# Fitting a Minibinder to a DMP19 Domain

A surface of small polar side chains, exposed backbone and scattered aromatic rings poses a chemical problem: a binder must replace the hydrogen bonds that water supplied while finding enough to pack against. The target here, a DNA mimic protein DMP19 C-terminal domain-containing protein from Actinomycetes, offered such a surface to a 67-residue minibinder. All structures and binding effects below are model predictions, not experimental findings.

Target sequence: MWTGYSAFGEADRSGLPVGQQRLYAVLDLRQEVNSGGFDSYFRYWGGDTAEIALDALPGLLGDEWAGLLRDAMSLMGTPYPRASDDRAAMLDAGDFDDAFAALDDRLYRLEAVDDVDGRLTAHSY

Starting binder: SRKERKRDLIHATKEMLIAIIKEVQKILEKEYKKAGVDPELAERLIDDILGILYAMERAIMRALRKL

In silico complex, binder last:
Amino acid sequence: MWTGYSAFGEADRSGLPVGQQRLYAVLDLRQEVNSGGFDSYFRYWGGDTAEIALDALPGLLGDEWAGLLRDAMSLMGTPYPRASDDRAAMLDAGDFDDAFAALDDRLYRLEAVDDVDGRLTAHSY
Amino acid sequence: SRKERKRDLIHATKEMLIAIIKEVQKILEKEYKKAGVDPELAERLIDDILGILYAMERAIMRALRKL
Repeated sequence: MWTGYSAFGEADRSGLPVGQQRLYAVLDLRQEVNSGGFDSYFRYWGGDTAEIALDALPGLLGDEWAGLLRDAMSLMGTPYPRASDDRAAMLDAGDFDDAFAALDDRLYRLEAVDDVDGRLTAHSY
Repeated sequence: SRKERKRDLIHATKEMLIAIIKEVQKILEKEYKKAGVDPELAERLIDDILGILYAMERAIMRALRKL
């Protein structure tokens, strides 16, 4: 799991098996929100895979995780802006601090009660 | 602004830690191959080591954001 994720980081993943693309999109969510919150996730390249992560979460981590990401993505508008520059412009133009603080805390609570690394590693076999 | 500078510091620190993790992976792959470690065993060992490093990166970044 981690060796592949580390090797492909921000690189174009379209040539990877679909299962790896889905797993790595969920890792993008976890790494970015744990690093700088949903602000970082949507502001930078990690948010480019949010739609893939949303589709993957019910099977990988369950509906609570999927609902969390869906709520967060709804703040970026409909349709979800796929370009990080568009998301960054929205973040700079608006005030999302309180909404993201609540969503970040919700993710951190899910991280604290789940063995997320163990669950995701089990899916990578 | 102060908020903007803190955000930039957090992002730069994350990128630096990820770059370090990627270099550790390259070193481990090279050294295990040089030592003749079974490729499947080497992959599992490196995967476990990287999992620990990414968990430490998350913990470091969470602590940094509280400052």

## 1. Ile46Leu/Asp47Val

On binder helix 2, Ile46 rested against target Thr3, and Asp47 hydrogen-bonded to the target backbone from Met1 to Thr3. Ile46Leu/Asp47Val made for a far worse predicted binder than the start. No reliable bound arrangement emerged, perhaps because valine's side chain cannot accept hydrogen bonds, although the changes were not separated.

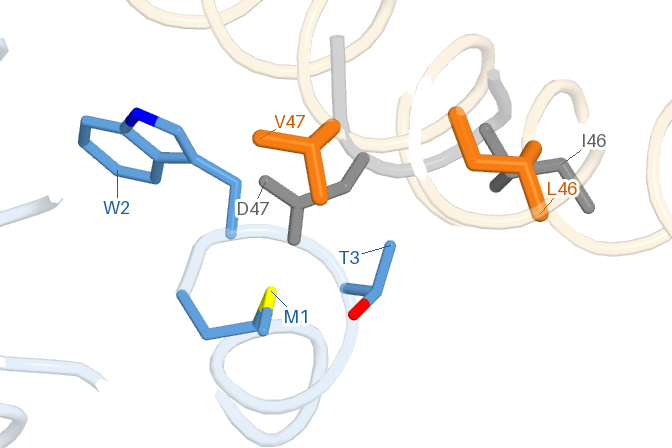
Ile46Leu/Asp47Val beside target Met1, Trp2 and Thr3, with old side chains gray, new ones orange and target residues blue. Each close-up shows one of several predicted models, with close polar atoms joined by dashes; the text counts only contacts that most of the models share.

## 2. Lys22Gln

Consider Lys22Gln, on helix 1, where lysine grazed target Ser6 and Gly9. It left predicted binding about the same and was not kept. Glutamine hydrogen-bonded to the Ser6 backbone, apparently to little advantage.

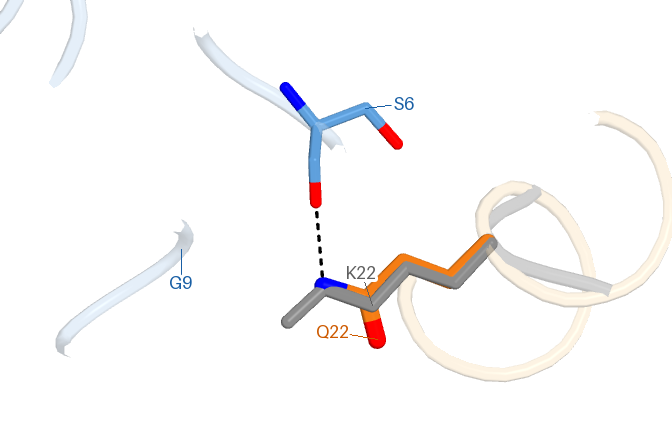
Lys22Gln beside target Ser6 and Gly9.

## 3. Gln25Thr/Arg65Ser

Binder Gln25 hydrogen-bonded to target Thr3 and Ser6, while Arg65 engaged target Val33, Asp104 and Tyr108. Predicted binding for Gln25Thr/Arg65Ser was weaker than for the start. Threonine only brushed Ser6 and serine found no lasting partner, suggesting insufficient reach.

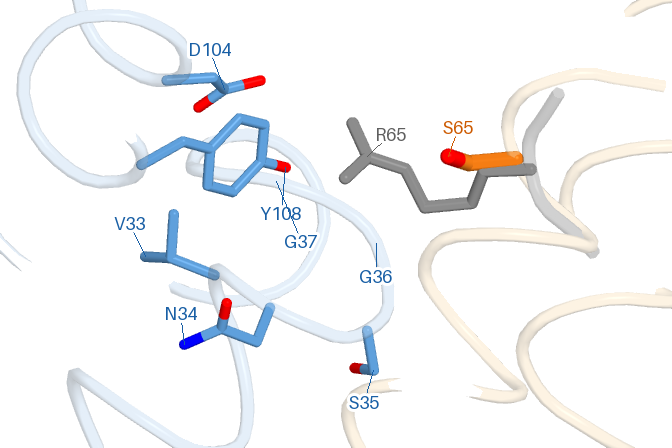
Arg65Ser beside target Val33 to Gly37, Asp104 and Tyr108.

## 4. His11Phe

His11Phe replaced a helix 1 ring lying against target Tyr44. The computed consequence for complex formation was a loss. Phenylalanine kept that packing, but binder Glu57 lost its hydrogen bond to target Ser35, so the cause may have been indirect.

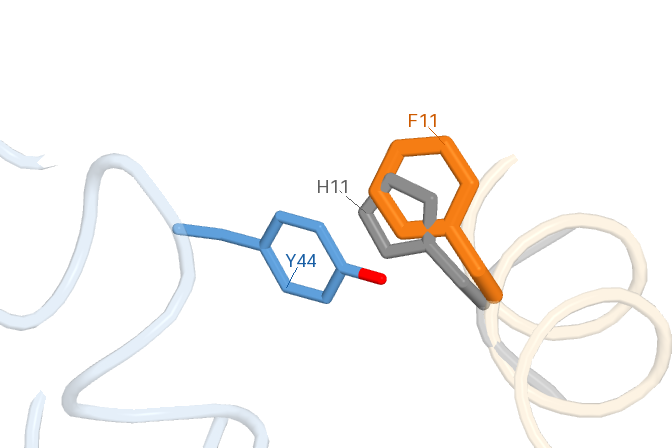
His11Phe beside target Tyr44.

## 5. Arg65Gln

Arg65Gln, late in helix 2, removed an arginine that paired with target Asp104 and hydrogen-bonded to the Val33 backbone. The predicted verdict was a gain, making this the best design so far. Glutamine retained a bond to target Tyr108 and bonded to the backbone of Asn34 and Ser35. An amide, both donor and acceptor, probably suited this backbone better.

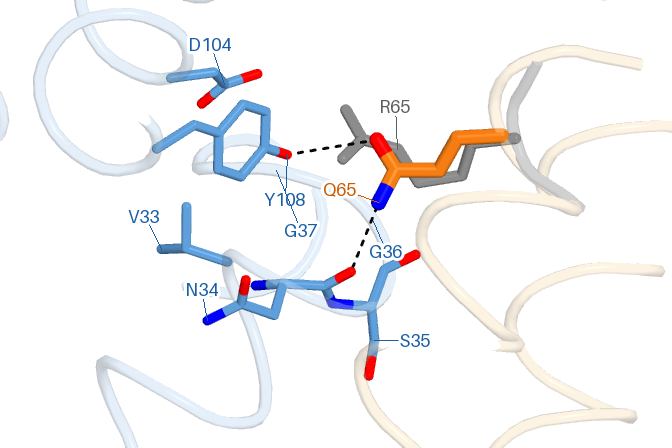
Arg65Gln beside target Val33 to Gly37, Asp104 and Tyr108.

## 6. Lys22Ser/Ile46Lys

Binder Lys22 now bonded to the target's Ser6 backbone, while Ile46 still met Thr3. Lys22Ser/Ile46Lys was predicted to be detrimental relative to the best design so far. Both replacements merely skimmed those partners, and either could have been responsible.

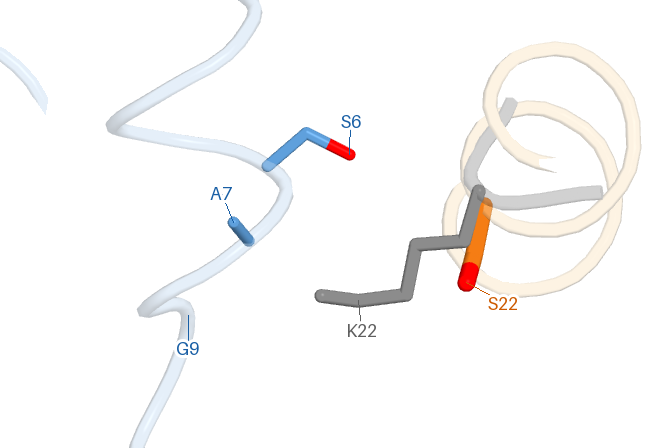
Lys22Ser beside target Ser6, Ala7 and Gly9.

## 7. Tyr54Phe

Tyr54, midway along binder helix 2, lay against target Trp2, Tyr5 and Ser6, hydrogen-bonding to the last. Tyr54Phe made for a worse predicted binder. Phenylalanine retained only Trp2, and binder Lys22 lost its backbone bond. In this setting, the hydroxyl may have helped seat the ring.

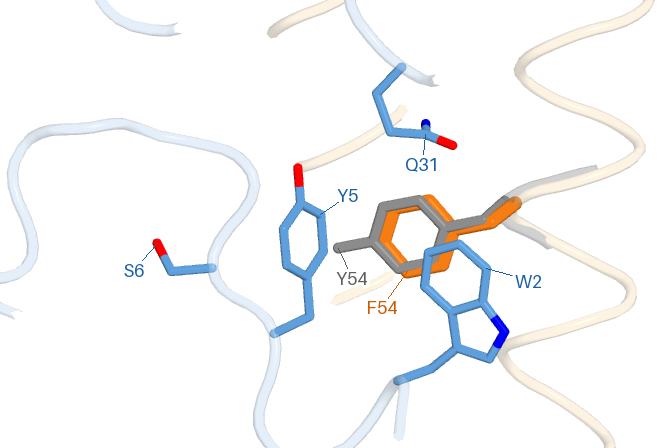
Tyr54Phe beside target Trp2, Tyr5, Ser6 and Gln31.

## 8. Asp47Asn/Met61Asn

Take Asp47Asn/Met61Asn, where aspartate held the target's first three residues and methionine covered target Ser35. It hurt modelled binding greatly. Asn47 lost the Thr3 backbone bond, while Asn61 hydrogen-bonded to Ser35. A carboxylate may better suit the start of a target helix, where backbone NH groups lie exposed, but losing methionine could also have mattered.

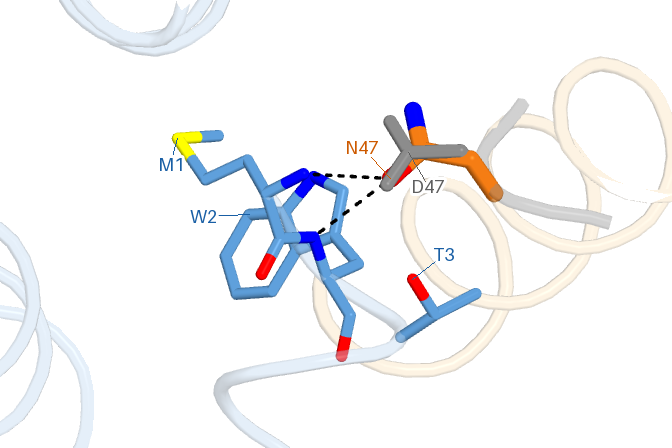
Asp47Asn beside target Met1, Trp2 and Thr3.

## 9. Ile46Thr

Ile46Thr put a smaller, polar residue where isoleucine touched target Thr3. Predicted binding seemed level with the best design so far, and isoleucine stayed. Threonine preserved the packing, which apparently sufficed, even though binder Tyr54 lost its bond to target Ser6.

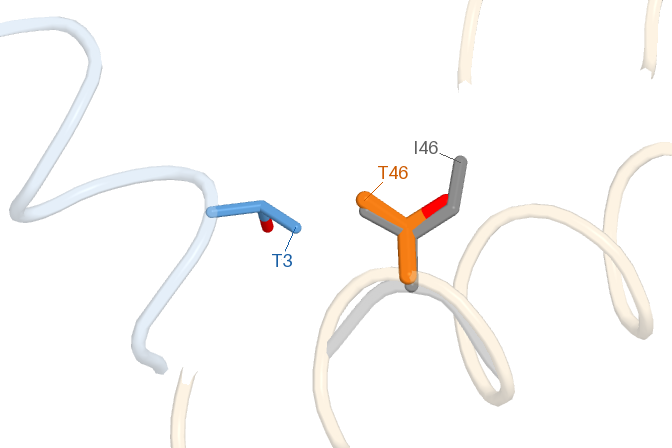
Ile46Thr beside target Thr3.

## 10. Ile10Leu

Ile10Leu reshaped a helix 1 residue that brushed target Ser35 and Gly36. The predicted effect on complex formation was a gain, and the change was carried forward with Gln65. Leucine only grazed Ser35, so contacts did not explain the result; its greater helix preference might.

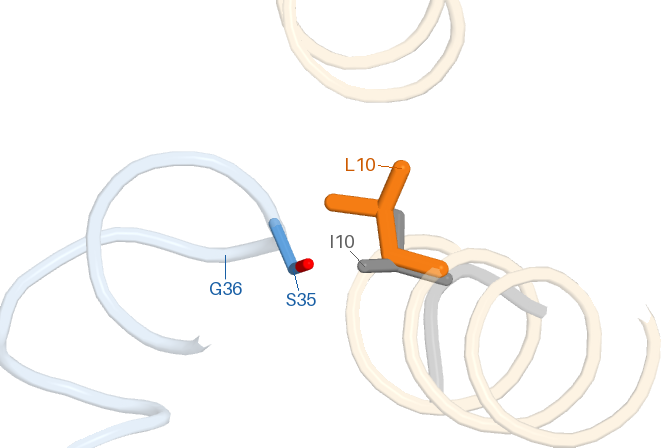
Ile10Leu beside target Ser35 and Gly36.

## 11. Arg7Met/Tyr54Leu

Binder Arg7 lay against the similarly charged target Arg43, and Tyr54 now spanned target Trp2, Tyr5, Ser6 and Gln31. For Arg7Met/Tyr54Leu, the computed verdict was a large loss. Methionine met target Asp39 and Ser40, but leucine kept only Trp2. Lost ring packing plausibly outweighed any relief from repulsion.

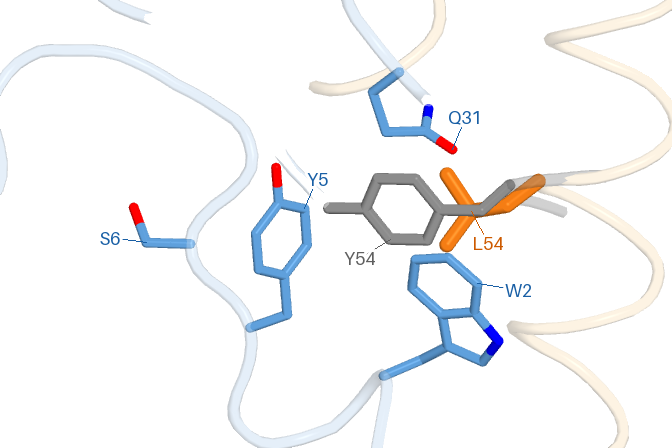
Tyr54Leu beside target Trp2, Tyr5, Ser6 and Gln31.

## 12. Tyr54Phe

With binder Leu10 in place, Tyr54Phe again removed the hydroxyl bonded to target Ser6. It was predicted to be detrimental to binding. Packing again shrank to target Trp2, suggesting a poorly seated ring.

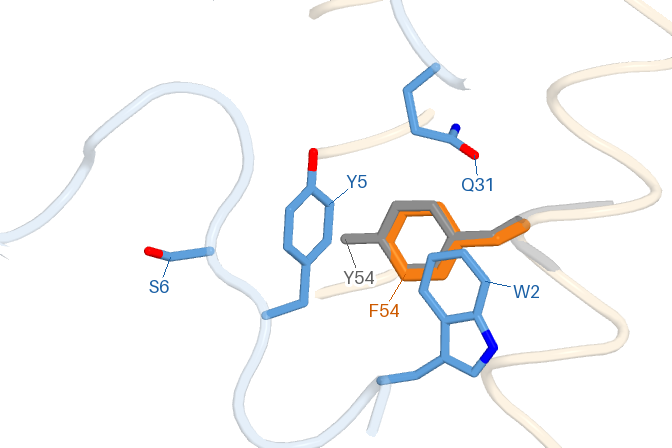
Tyr54Phe beside target Trp2, Tyr5, Ser6 and Gln31.

## 13. Ala55Glu/Gln65Arg

Binder Ala55 lightly touched target Asp117, while Gln65 held the target backbone at Asn34 and Ser35. Ala55Glu/Gln65Arg made for a far worse predicted binder. Arginine recovered the salt bridge to target Asp104 but lacked those backbone bonds. Glutamate found no stable partner, and repulsion from Asp117 may have added to the cost.

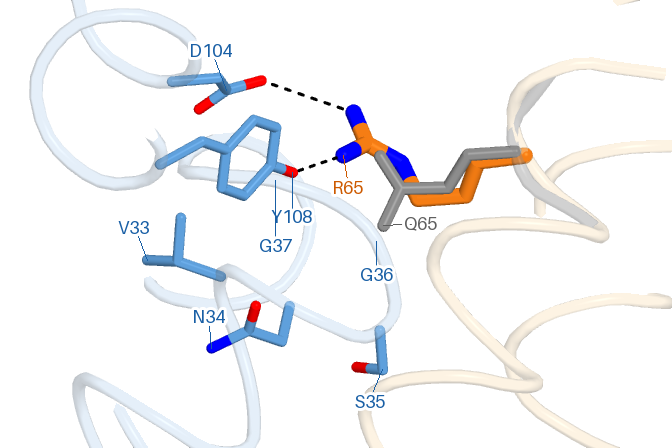
Gln65Arg beside target Val33 to Gly37, Asp104 and Tyr108.

## 14. Ile21Tyr/Arg58Ala

Consider Ile21Tyr/Arg58Ala, where isoleucine grazed target Ser6 and arginine bonded to target Gln31 and paired with Asp117. It hurt predicted binding severely. Tyrosine remained peripheral, and alanine touched only target Asn34. Losing arginine's polar network seemed the likelier cause, though no candidate isolated it.

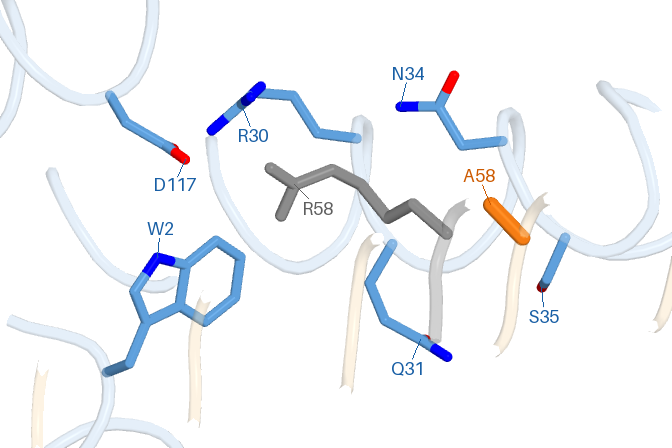
Arg58Ala beside target Arg30, Gln31, Asn34 and Asp117.

## 15. Ile18Arg/Tyr54Phe

Ile18, on binder helix 1, had no lasting target contact, while Tyr54 held its patch around target Ser6. Predicted binding for Ile18Arg/Tyr54Phe was stronger than for the best design so far, and both changes were kept. Arginine brushed target Tyr5 and Gln31. Phenylalanine now covered target Trp2, Tyr5, Ser6 and Gln31, and its backbone bonded to Gln31. Since Tyr54Phe alone had fared worse, Arg18 probably made the difference, perhaps by helping seat the ring.

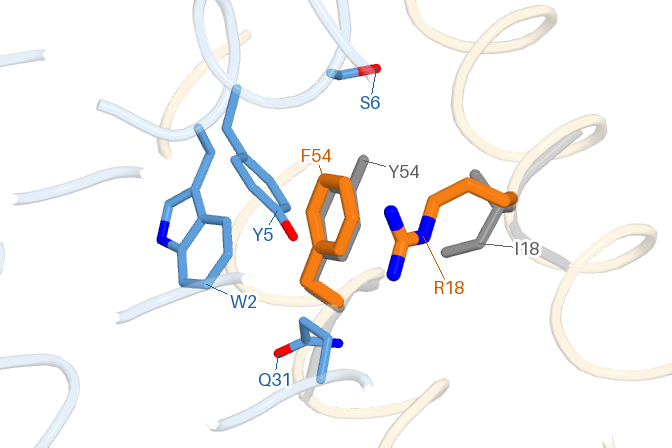
Ile18Arg/Tyr54Phe beside target Trp2, Tyr5, Ser6 and Gln31.

## 16. Leu10Tyr

Leu10Tyr enlarged a residue that skimmed target Ser35 and Gly36. The modelled consequence for the complex was a loss. Tyrosine gained no contact, while binder Gln65 stopped packing against Ser35, hinting that the bulk disturbed the local fit.

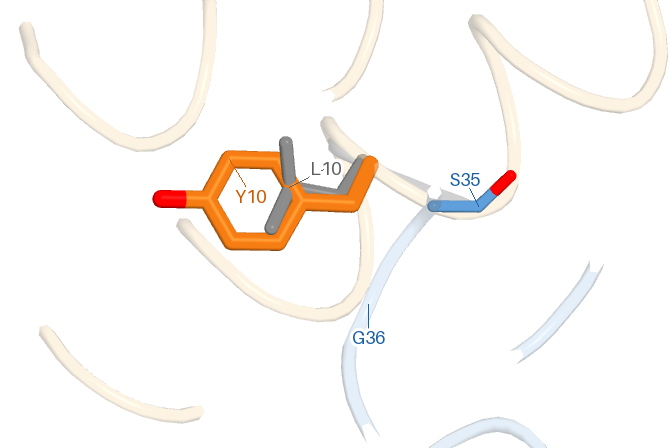
Leu10Tyr beside target Ser35 and Gly36.

## 17. Phe54Trp

Phe54Trp expanded the ring covering target Trp2, Tyr5, Ser6 and Gln31. The predicted verdict was a loss. Tryptophan hydrogen-bonded to Ser6, but the backbone bond to Gln31 disappeared, as did bonds from binder Lys22 and Gln25 to Ser6. The larger ring may have displaced its neighbors.

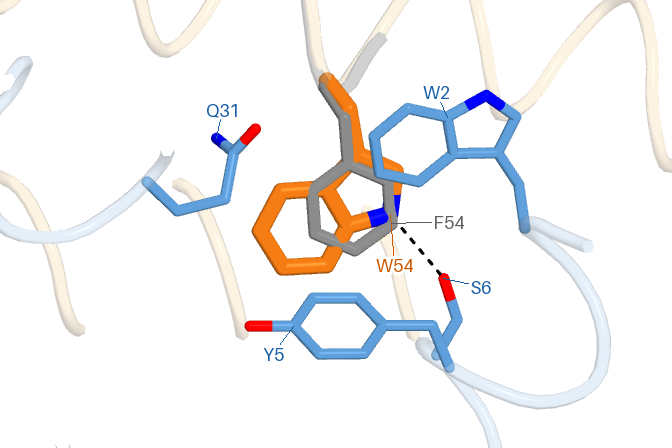
Phe54Trp beside target Trp2, Tyr5, Ser6 and Gln31.

## 18. Arg7Lys/Phe54Leu

Binder Arg7 still abutted target Arg43, and Phe54 covered the same patch. Arg7Lys/Phe54Leu was predicted to be detrimental to binding. Lysine formed salt bridges with target Asp39 and Asp97, but leucine lost target Tyr5 and Ser6, again suggesting that a ring fitted better.

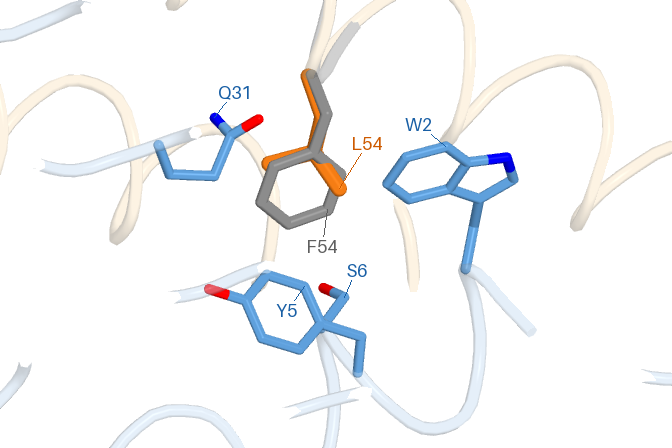
Phe54Leu beside target Trp2, Tyr5, Ser6 and Gln31.

## 19. Glu15Asn

Glu15, on binder helix 1, sat near the like charges of target Glu10 and Glu32. Glu15Asn made for an essentially unchanged predicted binder and was not kept. Asparagine had no steady partner, and the repulsion it removed had probably been mild.

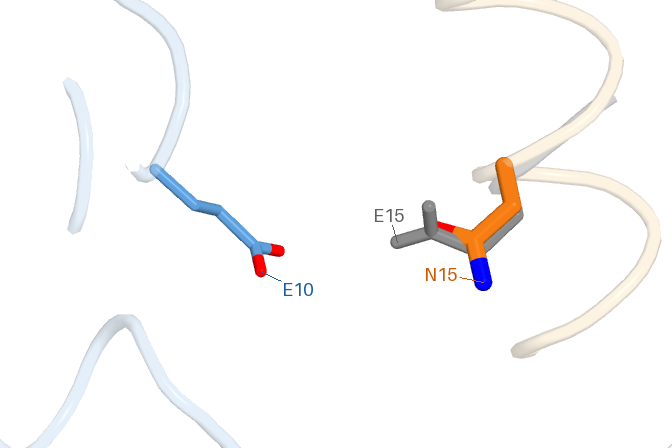
Glu15Asn beside target Glu10.

## What the predictions favor

The best design overall carried Ile10Leu/Ile18Arg/Tyr54Phe/Arg65Gln. It had a confidently modelled interface and was predicted to bind far better than the start.

Final binder: SRKERKRDLLHATKEMLRAIIKEVQKILEKEYKKAGVDPELAERLIDDILGILFAMERAIMRALQKL

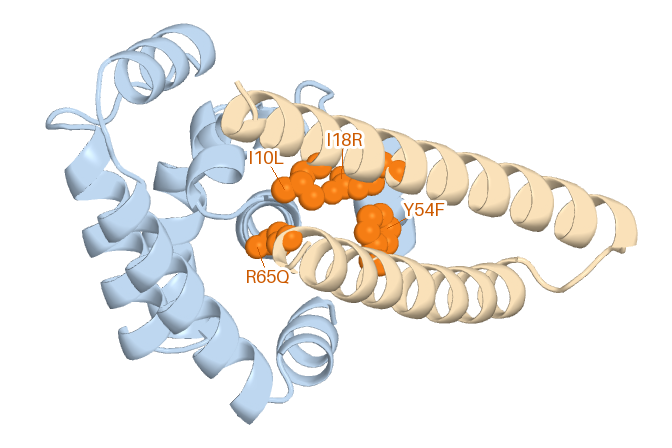
The final complex, with the target pale blue, the binder pale orange and side chains differing from the start as orange spheres.

The predictions favor an interface carried mainly by binder helix 2. Aspartate at 47 meets the target's exposed N-terminal backbone, and arginine at 58 links target Gln31 and Asp117, although evidence for both comes from paired changes. Glutamine at 65 suits the target backbone at Asn34 and Ser35. Position 54 needs a single aromatic ring: tyrosine, or phenylalanine when accompanied by binder Arg18. On helix 1, the predictions prefer leucine at 10 and histidine at 11, while tolerating asparagine at 15 and glutamine at 22.

They argue against tryptophan or leucine at 54, tyrosine at 10, and trading away backbone hydrogen bonds or ring packing for a salt bridge.